Interviewer: How does a small protein grip a site that combines an exposed strand edge, a hydrophobic patch and charges of both signs? That is the problem posed by the coupling protein of a bacterial isoprene monooxygenase.

The target sequence is: MAIVDMDASDESSPDLVGPVIRAGNLAEAVIDAIEEDNPGQDVLVLDREDYVRIHTRGACRLTQSSLEKHLGQSYQLAALEIDMPSFKGRLKTRTDEYVWFFQNPGQEKS

The starting minibinder, 86 residues long, is: QLEEKIRVIRETVEELRRMIASGEAKAKEGKLFAEVLGPGTVVFSTDLGTMLETEFSDAELLSMSNEALRQILLELLQAFVNSVNQ

Backbone model:
Amino acid sequence: MAIVDMDASDESSPDLVGPVIRAGNLAEAVIDAIEEDNPGQDVLVLDREDYVRIHTRGACRLTQSSLEKHLGQSYQLAALEIDMPSFKGRLKTRTDEYVWFFQNPGQEKS
Amino acid sequence: QLEEKIRVIRETVEELRRMIASGEAKAKEGKLFAEVLGPGTVVFSTDLGTMLETEFSDAELLSMSNEALRQILLELLQAFVNSVNQ
Repeated sequence: MAIVDMDASDESSPDLVGPVIRAGNLAEAVIDAIEEDNPGQDVLVLDREDYVRIHTRGACRLTQSSLEKHLGQSYQLAALEIDMPSFKGRLKTRTDEYVWFFQNPGQEKS
Repeated sequence: QLEEKIRVIRETVEELRRMIASGEAKAKEGKLFAEVLGPGTVVFSTDLGTMLETEFSDAELLSMSNEALRQILLELLQAFVNSVNQ
């Protein structure tokens, strides 16, 4: 597992999932927290001036405890939503855990 | 006070549905939906399978102002719309 720069072919990969976070200290902490919360997965990062794409393959988990650890302070995940202008994949949020996940096309209700 | 936060969620989702119906919020492909699934659970979805489900705990709801909760729901709809349109 590693933090890896995202390239153009990665941007189009349908199975990459995860948040887009406004650039700054929060985005740096989210990268580290996602690396911790997704063992065995590469964390692909595209750093733009105003935002950072932070994705893993298949499923991307972010916990409150890991984010607080890397920020060095208390942080409620609900506040992330103000600094997350978009995301890739499907998203389920809970108070202490956000999960982005890929679901194959055609897995819809019958 | 918890009941008040649950009411704020319902009222806000009704407002978001009006934004969807008016076209103020729309997907490039498919139809947008906003639903309240439970006292602290809201879902945004499309008929093409994209989804955002958000669940607030009682403690979380009690720790927020009404305006903060409303703002979070608006930002979630916007993030969802941005995500389905990218």

Designer: Every structure and outcome here is a computed prediction, untested by experiment. In the starting model, the binder's third strand pairs with that edge, its Met51, Glu53 and Glu55 making backbone hydrogen bonds along target Leu91 and Thr93. The binder's third helix runs beside the target's stretch from Glu81 to Phe87. Each candidate is built on, and compared with, the best design so far, called the incumbent.

Interviewer: What does I72L+A79G do in the third helix?

Designer: It ranks worse. Binder Ile72 only brushes target Ala78 and Glu81, and binder Ala79 grazes target Met84 through Phe87. The candidate cannot be placed reliably, so its contacts are unknown. Glycine may loosen the helix, though either mutation could be responsible.

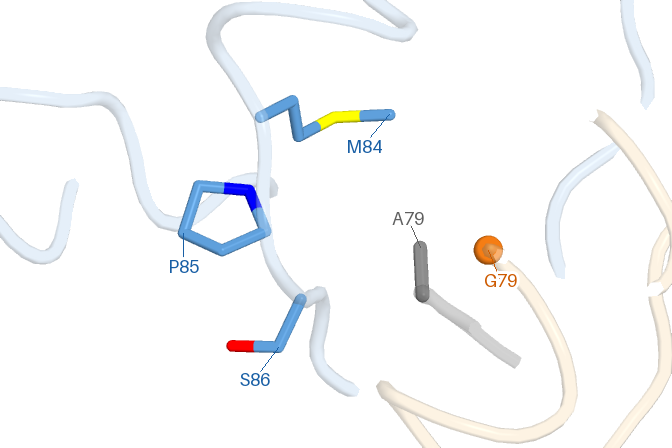
A79G is shown near target Met84, Pro85 and Ser86, with the old side chain gray, the new residue orange and the target blue. These views use one predicted model apiece and draw its polar contacts as dashes; a bond that most other predictions lack is treated as absent in the text.

Interviewer: And L52Y+A79D?

Designer: That is computed to be highly unfavorable, with no dependable binding geometry. Binder Leu52, on the pairing strand, normally nestles against target Phe87 and Leu91. Both mutations bring polar groups toward a hydrophobic surface, where shedding water is probably costly.

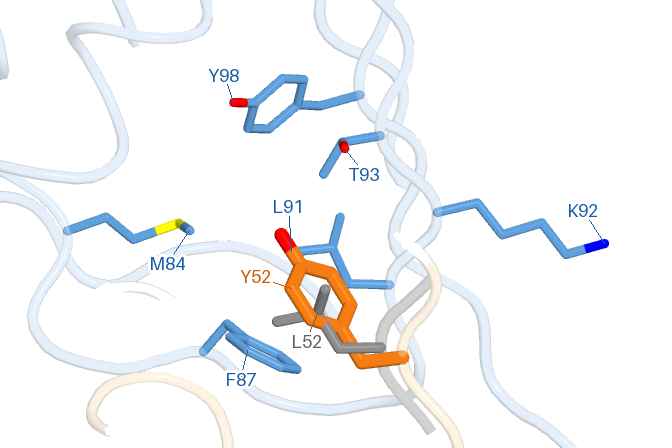
L52Y is overlaid on the incumbent's pose, near target Phe87, Leu91 and Tyr98.

Interviewer: How about T50D+L52Y+E53Y, all on that strand?

Designer: It ranks far worse, and its position is uncertain. In the incumbent, Thr50 skims target Gly89 and Arg90, while binder Glu53 lies against target Lys92. Tyrosine at 52 is again a suspect, but it is not tested alone.

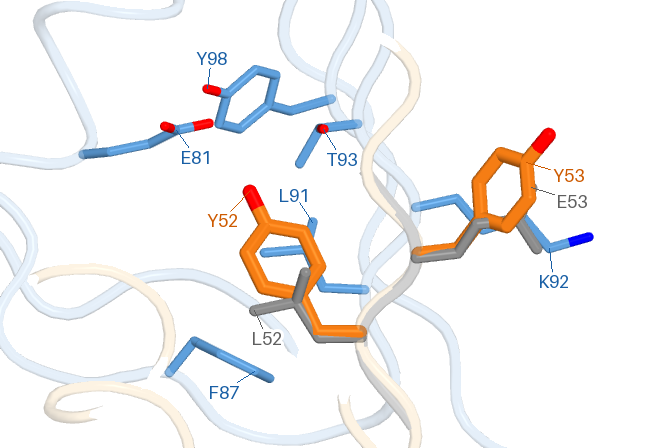
L52Y+E53Y is laid onto the incumbent's pose beside target Phe87, Leu91 and Lys92.

Interviewer: What comes of L37K+E75R+A79I?

Designer: The modelled interaction gets much stronger, and this becomes the incumbent. Binder Glu75 sits marginally against target Glu81, acid beside acid, whereas arginine rests on that residue and hydrogen-bonds to its backbone. Binder Ile79 fits against target Glu81, Pro85 and Phe87, where alanine hardly reaches. Less repulsion and fuller packing are plausible reasons, though the credit cannot be divided. Binder position 37, on the first strand, has no lasting contact either way. Elsewhere, binder Met51 gains target Phe101, and binder Leu76 leaves target Glu81.

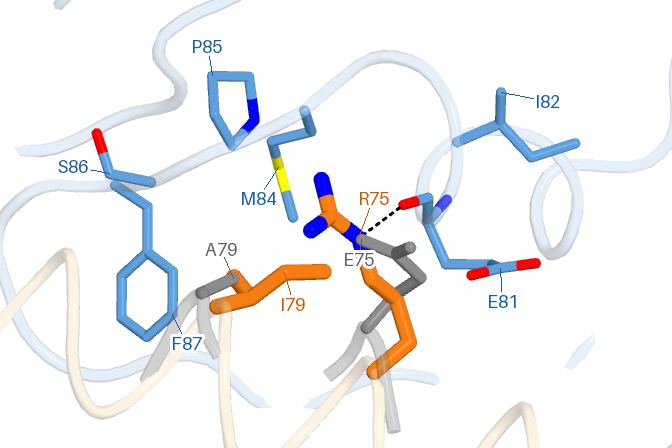
E75R+A79I is shown with target Glu81, Met84, Pro85 and Phe87.

Interviewer: Where does R75V+S83A land?

Designer: A much weaker binder is expected. Binder Val75 still touches target Glu81, along with Ala78, and binder Ala83 still meets target Ser86 and Phe87. But neither side chain can donate a hydrogen bond, so the links to the target backbone at Glu81 and Phe87 disappear. The binder also shifts, drawing its Leu52 off target Phe87, and new salt bridges to target Lys92 apparently do not compensate.

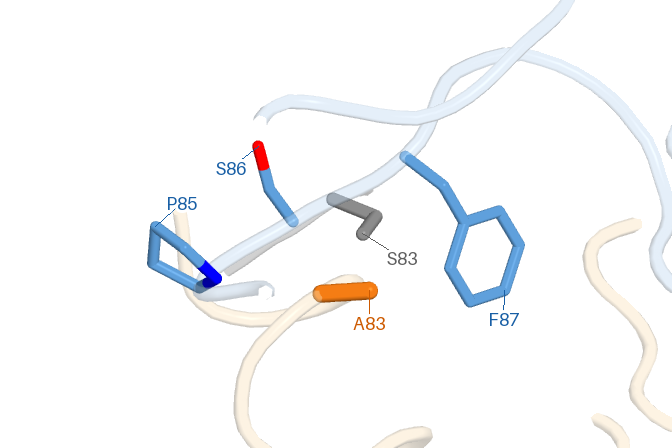
S83A is shown beside target Pro85, Ser86 and Phe87.

Interviewer: What about L52I+E55Y?

Designer: It ranks worse. Binder Ile52 keeps leucine's partners, target Phe87 and Leu91. Binder Tyr55 retains the backbone pairing but trades the incumbent's salt bridge with target Arg94 for simple packing. Binder Thr54 and Ser57 also lose hydrogen bonds to target Thr93 and Thr95, so the cost may lie in these polar contacts.

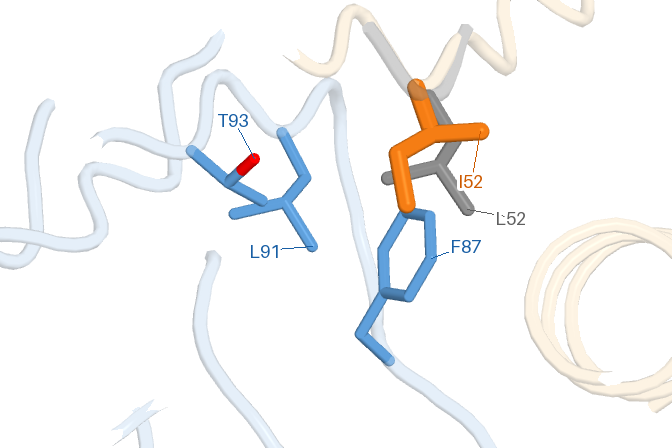
L52I is shown against target Phe87, Leu91 and Thr93.

Interviewer: How does E53L+I79Y fare?

Designer: The modelled interaction gets much weaker. Binder Leu53 preserves glutamate's contacts. Binder Tyr79 gives up target Pro85 for Met84, hydrogen-bonding to its backbone. Meanwhile binder Leu52 loses target Phe87, and binder Ser57 loses target Thr95. The large ring may disturb the surrounding fit even as it makes contacts of its own.

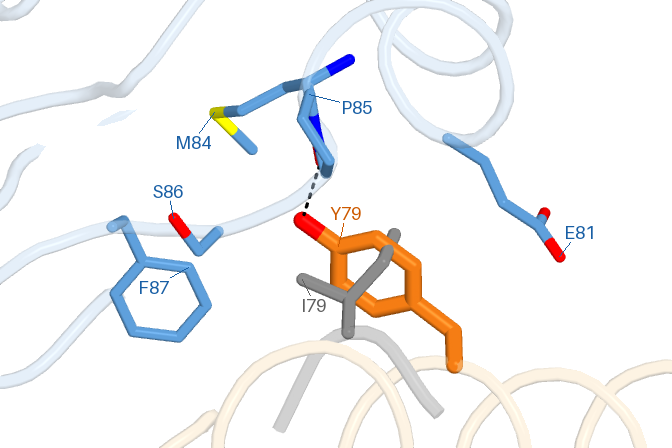
I79Y is shown among target Glu81, Met84, Pro85 and Phe87.

Interviewer: And L52R+E53K+E60D?

Designer: It ranks far worse, with no trustworthy arrangement. Binder Arg52 would bring charge to the hydrophobic patch, and binder Lys53 would face the like charge of target Lys92. Shortening Glu60, in the binder's second helix, could also cost its hydrogen bond to target Thr95.

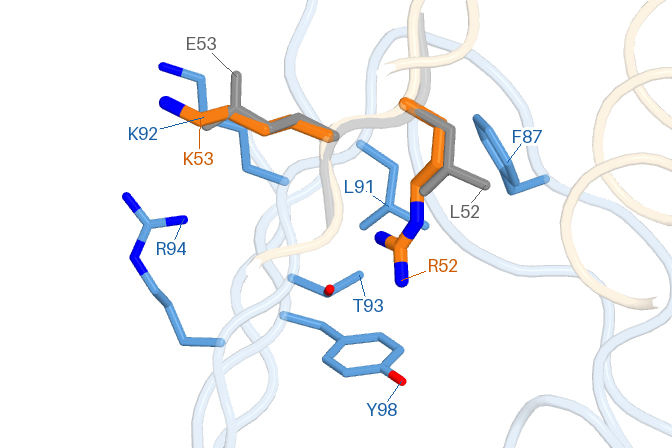
L52R+E53K is superimposed on the incumbent's pose near target Phe87, Leu91 and Lys92.

Interviewer: What happens with G49Q+L52A+E55N?

Designer: Those mutations are computed to be very unfavorable, and the docking is unresolved. The incumbent's Gly49 hydrogen-bonds through its backbone to target Arg90, perhaps in a shape that suits glutamine poorly. Alanine would remove most of the side chain covering target Phe87 and Leu91, and asparagine cannot form the salt bridge to target Arg94.

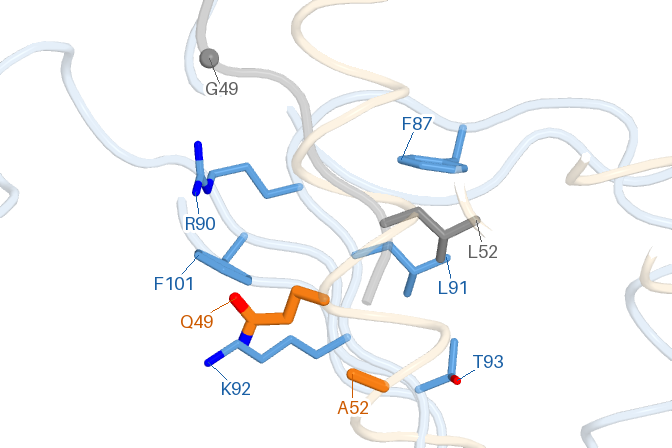
G49Q+L52A is overlaid on the incumbent's pose with target Phe87, Arg90 and Leu91.

Interviewer: What is the prediction for L52F+R75K?

Designer: It is expected to be a weaker binder. Binder Phe52 keeps target Phe87 and Leu91 and also reaches Thr93. Binder Lys75 stays against target Glu81 but lacks arginine's hydrogen bond to its backbone. Either that loss or the ring's bulk could matter.

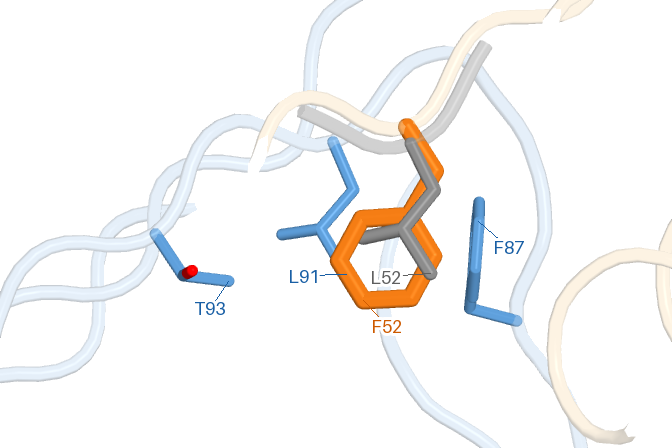
L52F is shown next to target Phe87, Leu91 and Thr93.

Interviewer: How about L52Y+E53S+Q86Y?

Designer: This candidate ranks far worse and has no reliable placement. The binder's terminal Gln86 ordinarily hydrogen-bonds to target Arg53, Ser86 and the Phe87 backbone, which tyrosine is unlikely to reproduce. Serine offers less surface to target Lys92, and tyrosine at binder position 52 again clouds the interpretation.

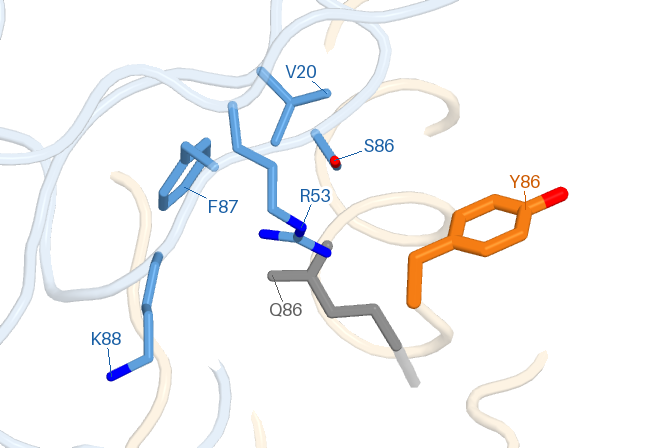
Q86Y is shown near target Arg53, Ser86 and Phe87.

Interviewer: And E53Y+S83Q+Q86D?

Designer: Much weaker binding is predicted, with a geometry too uncertain to read. The incumbent's Ser83 and Gln86 both hydrogen-bond to the backbone of target Phe87. Glutamine may be too long for the first role and aspartate too short for the second, while the effect of tyrosine beside target Lys92 cannot be separated out.

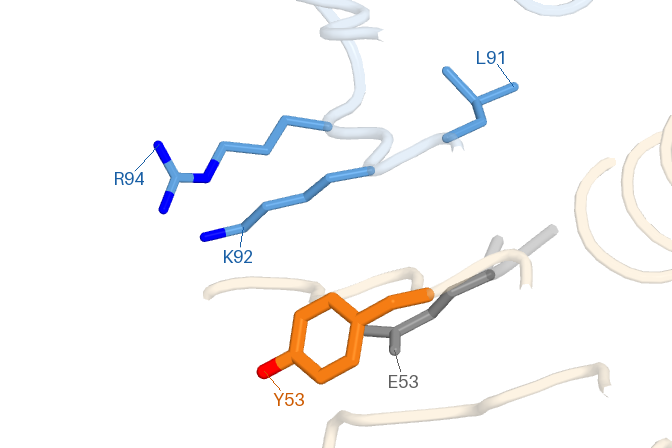
E53Y is shown alongside target Leu91, Lys92 and Arg94.

Interviewer: What does T54W+S83W give?

Designer: The pair is computed to be strongly unfavorable, and no convincing complex emerges. Binder Thr54 and Ser83 are small residues hydrogen-bonded to target Thr93 and Phe87, respectively. Tryptophan probably needs more room than at least one of those sites offers.

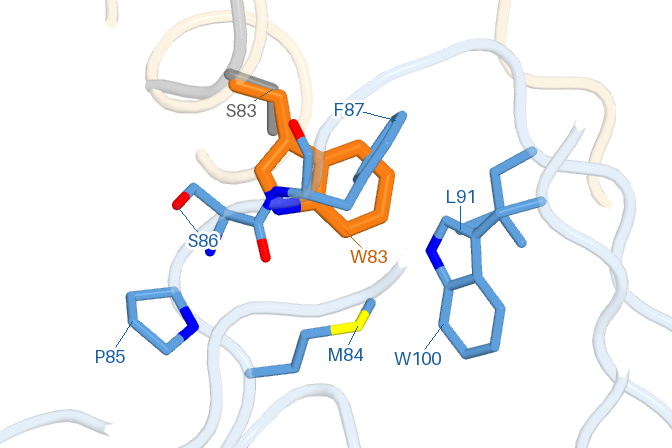
S83W is laid onto the incumbent's pose among target Met84, Ser86, Phe87 and Trp100.

Interviewer: What about M51L+I72R?

Designer: It ranks better and takes over as the incumbent. Binder Leu51 keeps the backbone pairing with target Leu91 and the contact with Arg90, but gives up methionine's reach to Lys92 and Phe101. Where binder Ile72 only grazes target Glu81, arginine forms a salt bridge and leans on target Ala78. Binder Arg75 gains target Ile82, and binder Leu76 regains target Glu81. The fuller helix contact seems the likelier cause, though neither mutation is isolated.

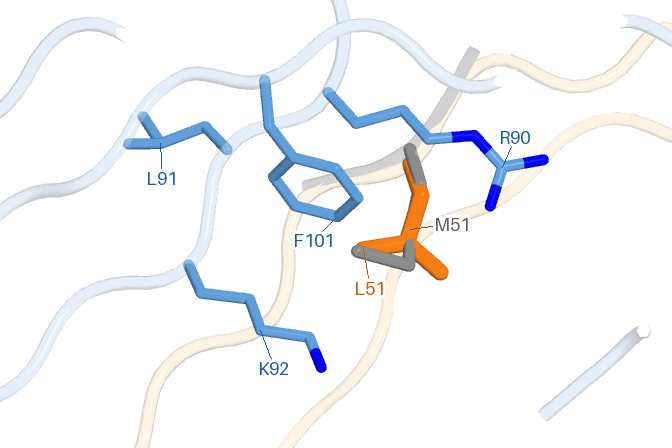
M51L is shown with target Arg90, Leu91, Lys92 and Phe101.

Interviewer: How does T50N+L51E+T54I compare?

Designer: It ranks about level, so the incumbent stays. Binder Glu51 keeps leucine's contacts, binder Asn50 loses a faint touch on target Gly89, and binder Ile54 lacks threonine's hydrogen bond to target Thr93. New salt bridges from binder Glu53 and Glu55 to target Lys92 may offset that loss.

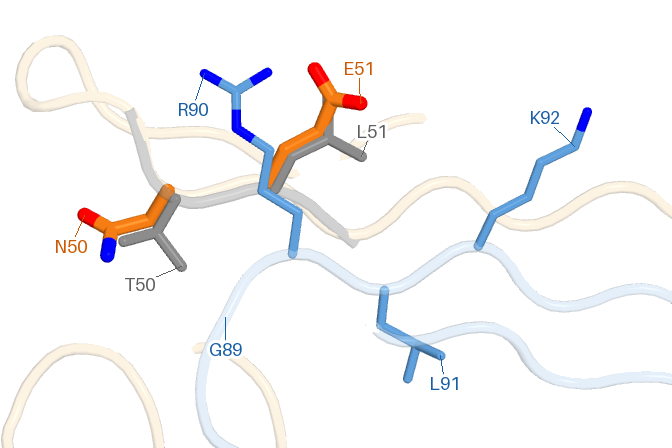
T50N+L51E is shown along target Gly89, Arg90, Leu91 and Lys92.

Interviewer: And E53D+E55Y+R72K?

Designer: A far weaker binder is expected, and its contacts cannot be trusted. Aspartate shortens the side chain lying on target Lys92, tyrosine removes the charge paired with target Arg94, and lysine changes the group bridging to target Glu81. E55Y has now appeared in two poorer candidates, which is suggestive but inconclusive.

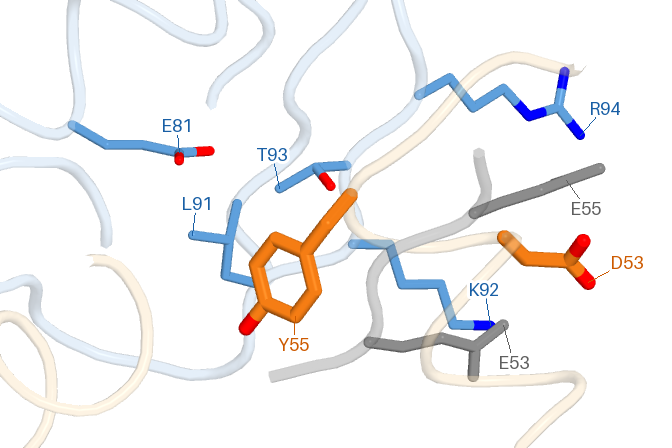
E53D+E55Y is superimposed on the incumbent's pose beside target Lys92, Thr93 and Arg94.

Interviewer: What comes of R18E+L51E+S57D?

Designer: The modelled interaction is essentially unchanged, and the mutations are not kept. Binder Glu51 adds a salt bridge to target Arg90, and those to target Lys92 reappear. Asp57, in a binder loop, preserves serine's hydrogen bond to target Thr95, while position 18 in the first helix has no steady contact. Exposed ion pairs may gain little because water already solvates them well.

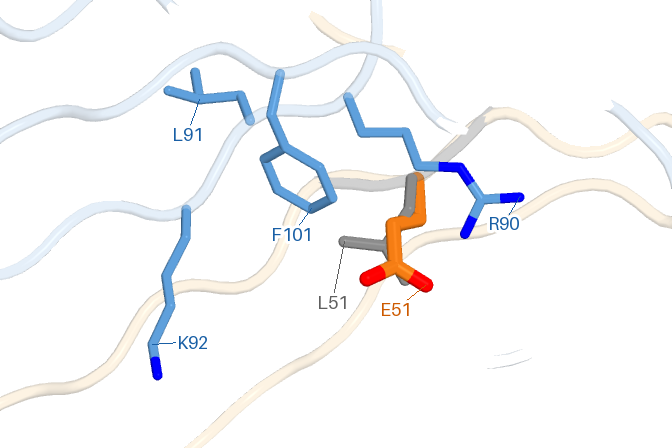
L51E is shown near target Arg90, Lys92 and Phe101.

Interviewer: Where does L51E+L62E+N66D land?

Designer: It is computed to be roughly neutral, leaving the incumbent in place. Like leucine, binder Glu51 rests on target Arg90 and pairs with the Leu91 backbone, here without a salt bridge. Binder positions 62 and 66, in the second and third helices, make no persistent target contact before or after.

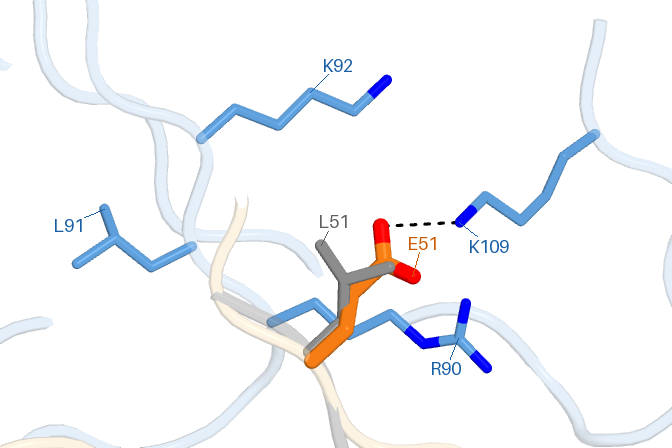
L51E is shown with target Arg90, Leu91, Lys92 and Lys109.

Interviewer: Which design ranks best overall?

Designer: The one carrying L37K+M51L+I72R+E75R+A79I, which ranks far better than the start and has a confidently predicted interface.

Its sequence is: QLEEKIRVIRETVEELRRMIASGEAKAKEGKLFAEVKGPGTVVFSTDLGTLLETEFSDAELLSMSNEALRQRLLRLLQIFVNSVNQ

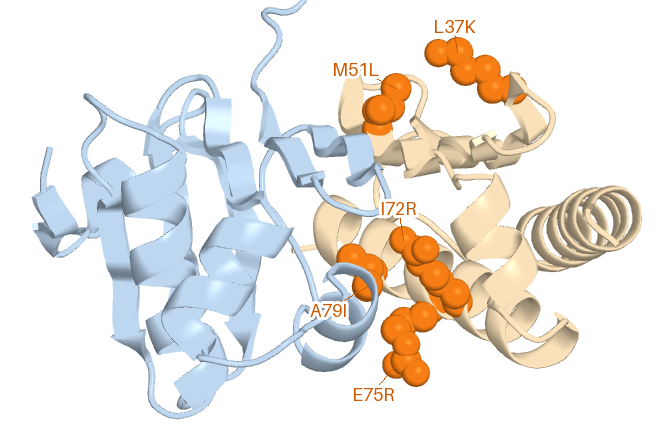
The whole final complex shows the target in pale blue and the binder in pale orange, with side chains that differ from the start as orange spheres.

Interviewer: So what does this target want from a binder?

Designer: The predictions favor a paired strand with a closely fitted helix beside it. Binder positions 51, 53 and 55 supply backbone bonds to target Leu91 and Thr93. Position 51 accepts methionine, leucine or glutamate, while the best-ranked designs keep glutamate at 53 and 55, beside target Lys92 and Arg94. They also keep leucine at 52, against target Phe87 and Leu91. Every candidate replacing it ranks lower, though always with other mutations present. Beyond the strand, binder Ser57 and Glu60 offer hydrogen bonds to target Thr95.

On the helix, the favored combination is arginine at 72 and 75 around target Glu81, a medium-sized hydrophobic isoleucine at 79 against target Met84, Pro85 and Phe87, and a small polar serine at 83. That serine, with binder Asn82 and Gln86, hydrogen-bonds to the target loop's backbone. The predictions argue against charge or a change of size at 52, bulky rings at 79 or 83, and giving up those bonds to the loop, and they show no clear benefit from extra surface acids.